# Designing a minibinder against a DUF2911 protein

The target was a DUF2911 domain-containing protein from Flavobacteriaceae.

Target sequence: MKVVLSLFLMVSLLSFDVKAQDFSDLDKSPMDVTIIRNDDHSPMARVIYSRPKMNGREIFGKLVPYGEVWRTGANEATEIQIYSDMTIGGQTIPAGTYSLYTIPEKTEWTIILNKAQNQWGAYNYDADKDLLRIKAPARKAAAPIEDLSIAFQPIDGGANLLMGWENTYVELPLKNTK

Starting binder: DDEAEDEALFRRLARGDADAEHEFDAFLAKTKGSSDEEFLKLSAAFLRKMFPGISPEDAARAQRFMLRQFLKKR

Folding the sequences together gives this model.
């Protein structure tokens, strides 16, 4: 009786410590998706990115150095998918998925669409794969943006892509080719 | 292959600390003009600060990844 009870308790404790499945916690920089659709509800563009927080720190010029290529997020480099050919910065950009790198500066950012996909960080950034480089004014945010935020605003004939963190945001118009 | 394994290790370490990637990027910017010898000293200190309790084997692998990034930016 006591030996059987002791074995039962030991097995019960071991079973309690062993999970049937092991799901990860939410990443501290959660992955998020933003999408914009055409009037007919077909997809126009989407961005997938990981969202770091300021967490009481100074970001641009400190945590994110000025003049350096940045993954525009955390973990994996930010990616934009364009579902049809679009005019961006006066260039026709084919439908496809691109890494979305940026180079922050005090008064302007360089926004980069790069053909490489599935990149971690900017450590293997290859400028020979850049499809587009566009300068955009660095605008002051109305209030601090705690979480890196990427969003679309509809505009006539396309969408305006916004990217903001800390006290800065930039805009990039995406126009349908029609 | 060893480069990919070193990168994968650093990625796993950094994912456990939400901002180790950004702290490393700032570290690279600050050390851009350092000698190789000085960088090795500073990067060892960086790893101990960011990843307390890191094993010597993992620290060596992580440091190799950091050194490769440093040499790319020289």
């Amino acid at each position: 009786m006591k030996v059987v009870l002791s074995l039962f308790l030991m097995v019960s404790l071991l079973s309690f410590d062993v999970k049937a499945q092991d799901f990860s916690d939410l990443d501290k920089s959660p992955m998020d998706v933003t999408i914009i659709r055409n009037d007919d509800h077909s997809p126009m563009a989407r961005v997938i990115y990981s969202r770091p927080k300021m967490n009481g720190r100074e970001i641009f010029g400190k945590l994110v150095p000025y003049g350096e290529v940045w993954r525009t997020g955390a973990n994996e480099a930010t990616e934009i998918q364009i579902y049809s050919d679009m005019t961006i910065g006066g260039q026709t950009i084919p439908a496809g998925t691109y890494s979305l790198y940026t180079i922050p500066e005090k008064t302007e950012w360089t926004i980069i669409l790069n053909k490489a996909q599935n990149q971690w960080g900017a450590y293997n950034y290859d400028a020979d794969k850049d499809l587009l480089r566009i300068k955009a004014p660095a605008r002051k945010a109305a209030a601090p943006i705690e979480d890196l935020s990427i969003a679309f605003q509809p505009i006539d004939g396309g969408a305006n892509l916004l990217m903001g963190w800390e006290n800065t945001y930039v805009e990039l118009p995406l126009k349908n080719t029609k | 292959d060893d480069e990919a394994e070193d990168e994968a290790l650093f990625r796993r370490l950094a994912r456990g600390d939400a901002d180790a990637e950004h702290e490393f990027d700032a570290f690279l910017a600050k050390t851009k003009g350092s000698s190789d010898e000085e960088f090795l000293k500073l990067s060892a200190a960086f790893l101990r600060k960011m990843f307390p309790g890191i094993s010597p084997e993992d620290a060596a692998r992580a440091q190799r990844f950091m050194l490769r990034q440093f040499l790319k930016k020289r």

All structures and outcomes here were computed rather than measured, and real binding may differ.

1. The first candidate combined H22->R, E23->Y and Q69->A. Binder H22 had touched target P52, L63 and A74 and hydrogen-bonded to W70 and the G73 backbone; E23 had met target L63, and Q69 target Y123. Predicted binding was much weaker, and the starting design remained the incumbent, or best so far. No reliable pose emerged to show which substitution was responsible.

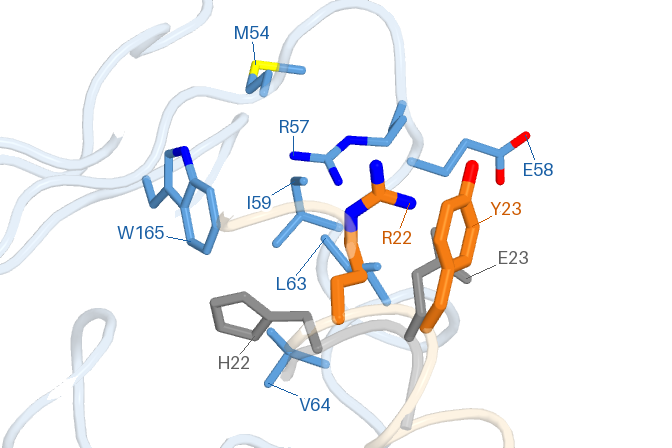
H22->R and E23->Y laid onto the starting pose near target R57, L63 and W165, with old side chains gray, new ones orange and target residues blue. Only one of the repeated predictions is pictured each time, with dashes for its possible hydrogen bonds; the description keeps to bonds found in a majority of the models.

2. H22->F replaced the same histidine, while D17->S changed a loop residue without steady target contact. The predicted effect was strongly positive, and both were kept. F22 gave up the hydrogen bonds but extended its contacts to target V64 and W165, while S17 grazed target K28. Nonpolar burial may have helped, though neither substitution was tested alone.

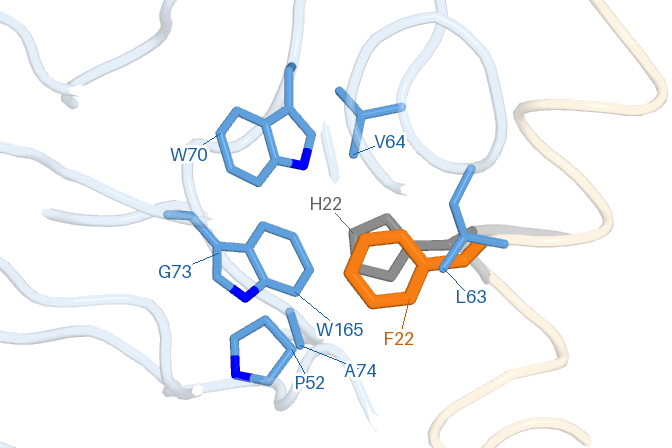
H22->F among target P52, L63, V64 and W165.

3. F22->N removed the ring from that largely nonpolar pocket. The candidate outperformed the incumbent in silico and replaced it. N22 touched target L63 and restored the hydrogen bonds to W70 and the G73 backbone. Histidine had made these too, so the advantage may lie in forming them with a smaller side chain.

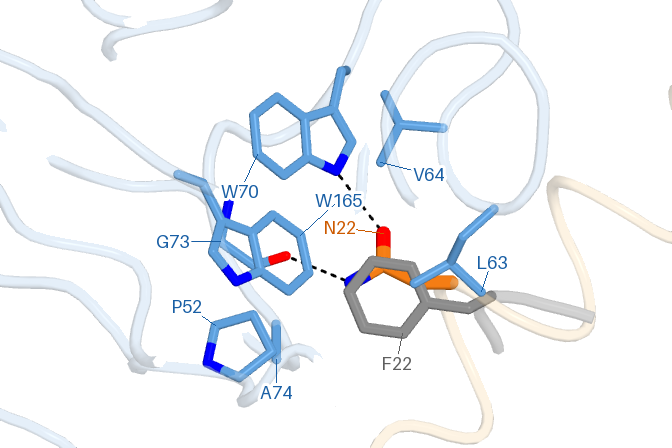
F22->N beside target L63, W70 and G73.

4. F65->Q altered a residue of the binder's fourth helix that lay against target W120 and Y123. It was expected to hurt greatly and was discarded. Q65 made no lasting target contact, and binder E7 and F10 lost W120, suggesting that the phenylalanine supported a whole aromatic cluster.

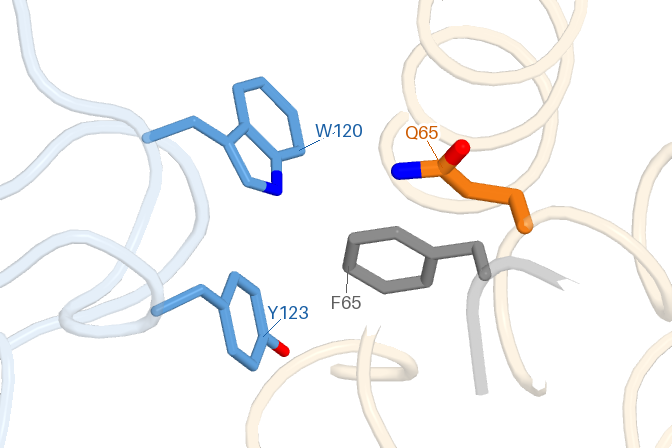
F65->Q near target W120 and Y123.

5. R15->Y replaced a first-helix arginine that formed salt bridges with target D27 and E76. Predicted binding was weaker, so arginine stayed. Y15 touched target N75 and hydrogen-bonded to E76, but a neutral ring was probably a poor substitute for a positive charge beside these acids.

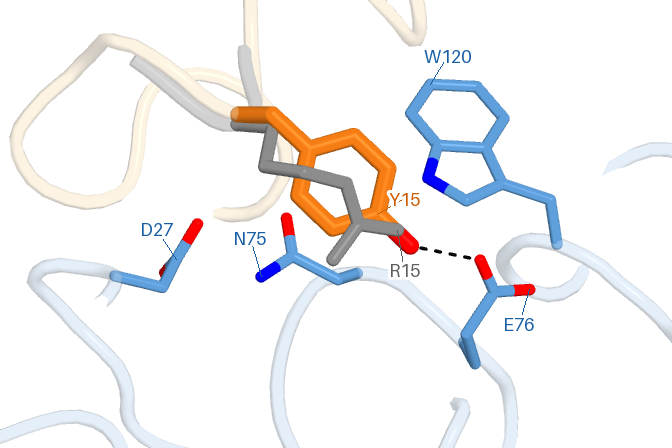
R15->Y with target D27, N75 and E76.

6. E7->M changed a first-helix residue that touched target W120 and hydrogen-bonded to N124. The predicted effect was positive, giving a new incumbent. M7 kept only the W120 contact, and binder A14 now reached that ring while F65 lost it. A flexible, nonpolar chain plausibly suited the tryptophan better than a carboxylate.

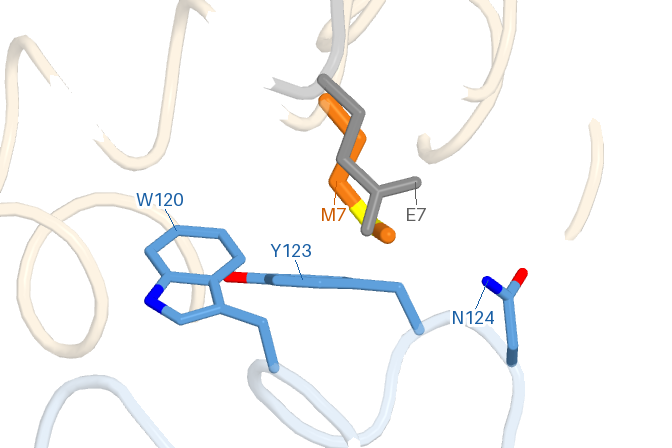
E7->M near target W120, Y123 and N124.

7. D25->E lengthened a second-helix acid that paired with target R71 and both touched and hydrogen-bonded to Y123. The candidate was expected to be a far weaker binder and was dropped. E25 kept the salt bridge and ring contact but lost the hydrogen bond. Charge alone seemed insufficient where the carboxylate needed precise placement.

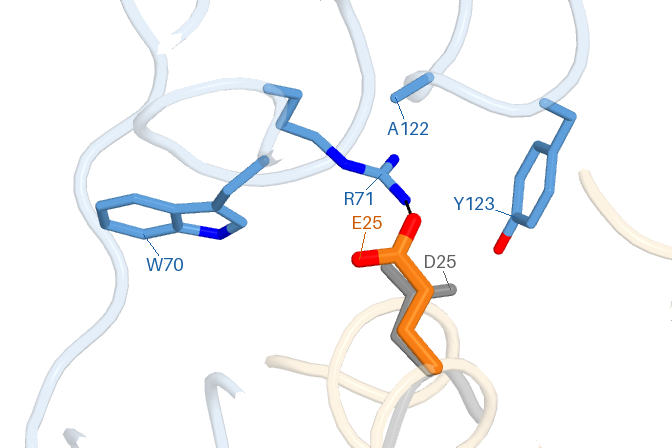
D25->E beside target R71 and Y123.

8. R11->A shortened a residue resting on target W120, and S43->A changed a third-helix position with no steady target contact. Predicted binding was stronger, and the pair joined the incumbent. A11 still touched the tryptophan, binder M7 shifted from it to target Y123, and A43 stayed off the interface. A methyl group may have sufficed against W120, or alanine may have stabilized either helix.

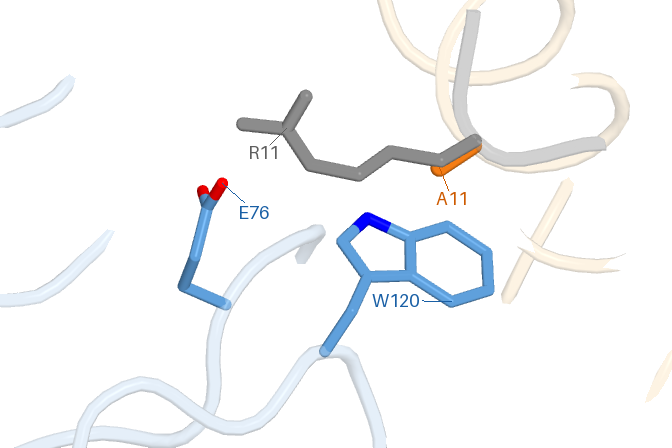
R11->A near target W120 and E76.

9. G16->K and F27->L came together. Binder G16 had only brushed target K28, and F27 had no consistent target contact. The candidate underperformed in silico and was set aside. Neither new residue gained a contact, leaving the cause unclear; lysine may have been repelled by K28, or leucine may have filled the binder's core less well.

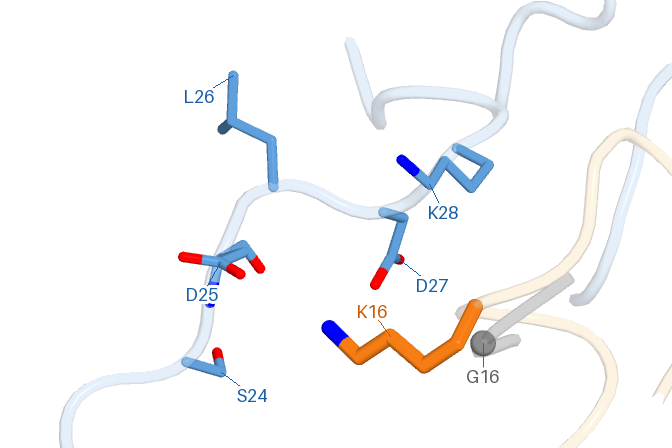
G16->K near target D27 and K28.

10. N22->F exchanged the hydrogen bonder to target W70 and G73 for a ring, and A29->V enlarged a residue against target P65. The predicted effect was negative, and neither was retained. F22 refilled its pocket, V29 still met P65, and binder E21 lost target N75 and W120. The result agreed with the earlier preference for asparagine, leaving valine's role unresolved.

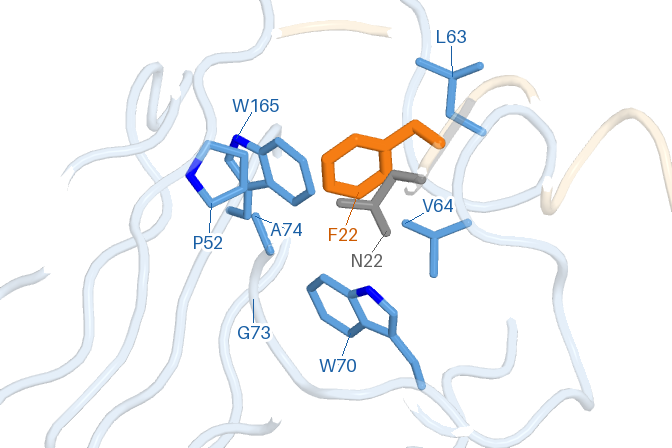
N22->F among target L63, W70, G73 and W165.

11. A18->E, N22->F and F24->L were combined. Binder A18 had lightly touched target K28 and R57, N22 had its hydrogen bonds, and F24 lay against target Y123. Predicted binding was far weaker, and the incumbent stood. E18 merely grazed K28, F22 met target P52, L63 and W165, and L24 still reached Y123. Losing asparagine probably contributed, perhaps compounded by losing the ring at position 24.

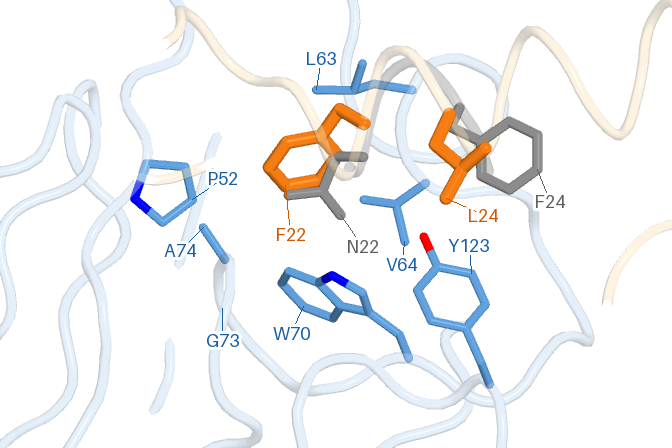
N22->F and F24->L with target L63, W70 and Y123.

12. E23->F replaced a glutamate that now formed a salt bridge with target R57 while touching L63. It was expected to hurt badly and was rejected. F23 lay against the same residues, but nonpolar contact apparently could not make up for the lost charge pairing.

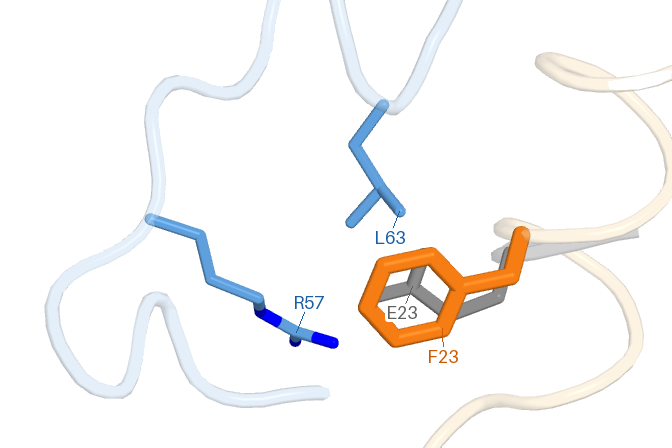
E23->F beside target R57 and L63.

13. D19->P and E23->L replaced the acids paired with target R57, while A29->F added bulk at target P65. The candidate underperformed severely in silico and was abandoned. P19 touched R57, L23 touched target L63, and F29 extended to target E68. Depriving R57 of its acidic partners was a likely cause, although the substitutions were not separated.

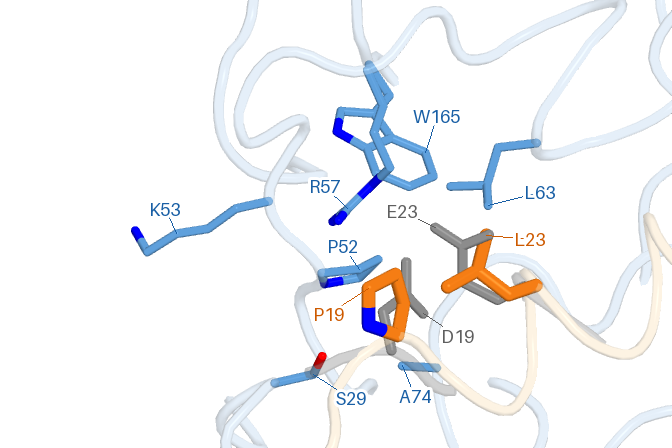
D19->P and E23->L around target R57 and L63.

14. A11->G and A26->I changed alanines touching target W120 and L63, respectively. The predicted effect was strongly negative, so both alanines stayed. G11 scarcely reached W120, I26 still met L63, and binder N22 lost its hydrogen bonds. Isoleucine may have displaced that asparagine, and glycine may have loosened the first helix.

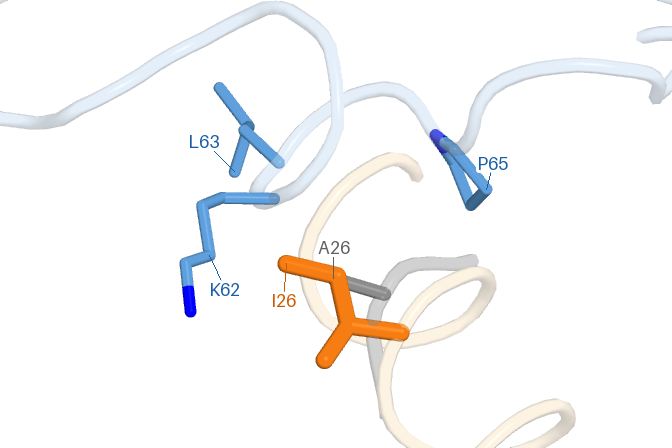
A26->I near target K62, L63 and P65.

15. S17->G changed a loop residue skimming target K28, and E23->R reversed the charge paired with target R57. The candidate was expected to be a much weaker binder and was not kept. G17 remained marginal, while R23 put a positive charge close to R57. Repulsion was the likely problem, consistent with the other replacements of E23.

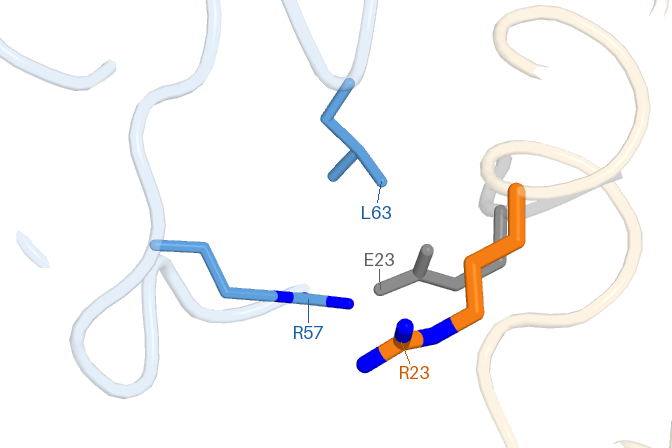
E23->R beside target R57 and L63.

16. A18->E, E21->P and A29->V came together. Binder A18 had grazed target K28 and R57, and A29 had touched target P65; E21 had contacted target R71, A74, N75 and W120, hydrogen-bonding to the N75 backbone. Predicted binding was stronger, and this became the incumbent. E18 formed a salt bridge with K28, P21 rested against N75 and W120, and V29 added target E68. Proline may have stiffened the start of the second helix, but no substitution could be credited alone.

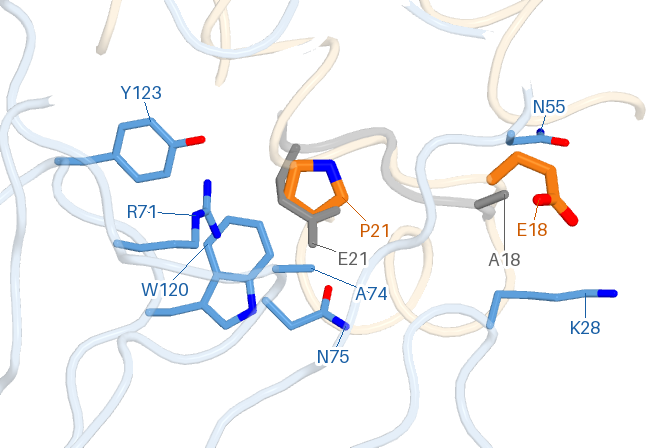
E21->P and A18->E with target K28, N75 and W120.

17. A11->S altered the alanine against target W120, and R15->Y replaced the arginine paired with target D27, whose backbone also bonded to that of target K28. The pair was expected to hurt and was discarded. S11 kept its contact, while Y15 turned to target N75, E76 and W120. As before, losing the D27 salt bridge was a plausible cost.

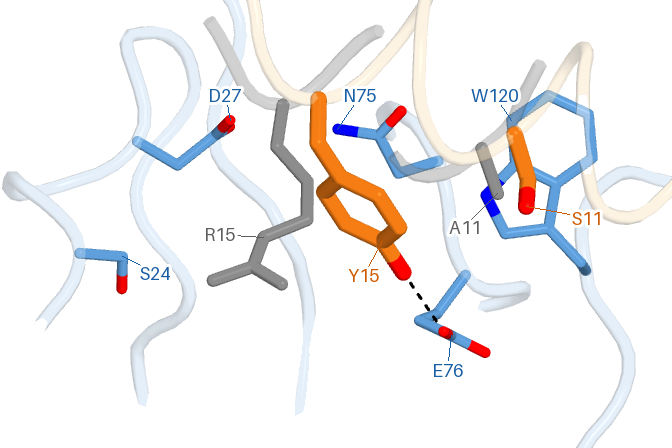
R15->Y and A11->S near target D27, E76 and W120.

18. F10->Y added a hydroxyl to a ring lying against target W120. The candidate underperformed in silico, leaving the incumbent unchanged. Y10 kept the contact, but binder P21 lost W120 and E18 lost its salt bridge to target K28. The hydroxyl may have nudged the binder out of place.

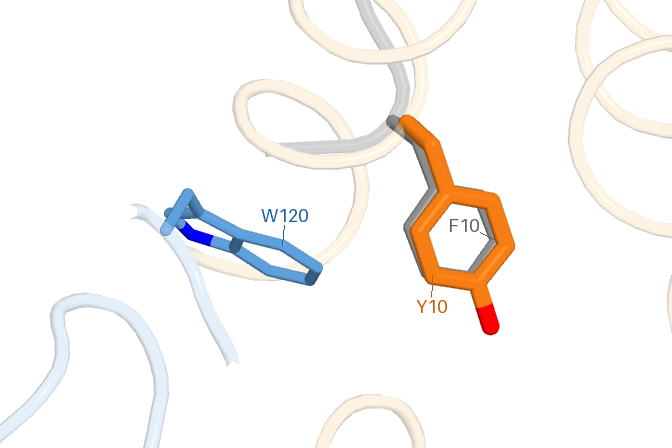
F10->Y against target W120.

Candidate 16 was best overall, with a confidently modelled interface and far stronger predicted binding than the start. It carried E7->M, R11->A, D17->S, A18->E, E21->P, H22->N, A29->V and S43->A.

Final binder: DDEAEDMALFARLARGSEDAPNEFDAFLVKTKGSSDEEFLKLAAAFLRKMFPGISPEDAARAQRFMLRQFLKKR

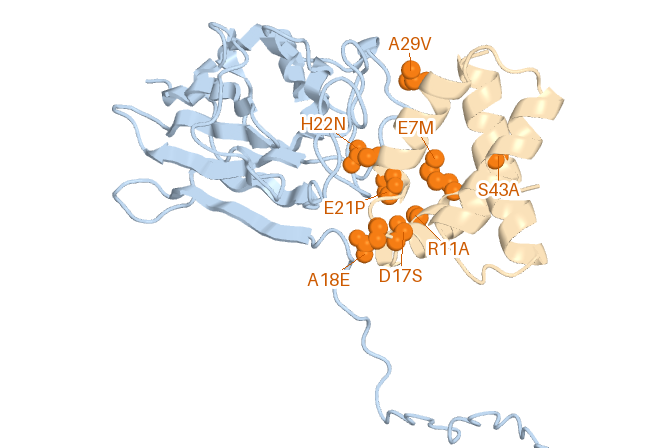
The final complex, with the target pale blue, the binder pale orange and side chains differing from the start as orange spheres.

The predictions favored a nonpolar surface against target W120 and Y123, built from binder M7, F10, A11, A14, F24 and F65. Around it they favored matched charges: binder R15 for target D27, D19 and E23 for target R57, and the short D25 for target R71 and Y123. At binder position 22, a compact amide bonding to target W70 and G73 was preferred to a ring, and small A26 accompanied it. Binder E18, P21 and V29 were supported only as a group.

The predictions argued against adding polarity at binder positions 10 and 65, lengthening D25, and removing the charge of R15 or E23. Less certainly, they disfavored bulk at position 26 and glycine or serine at position 11.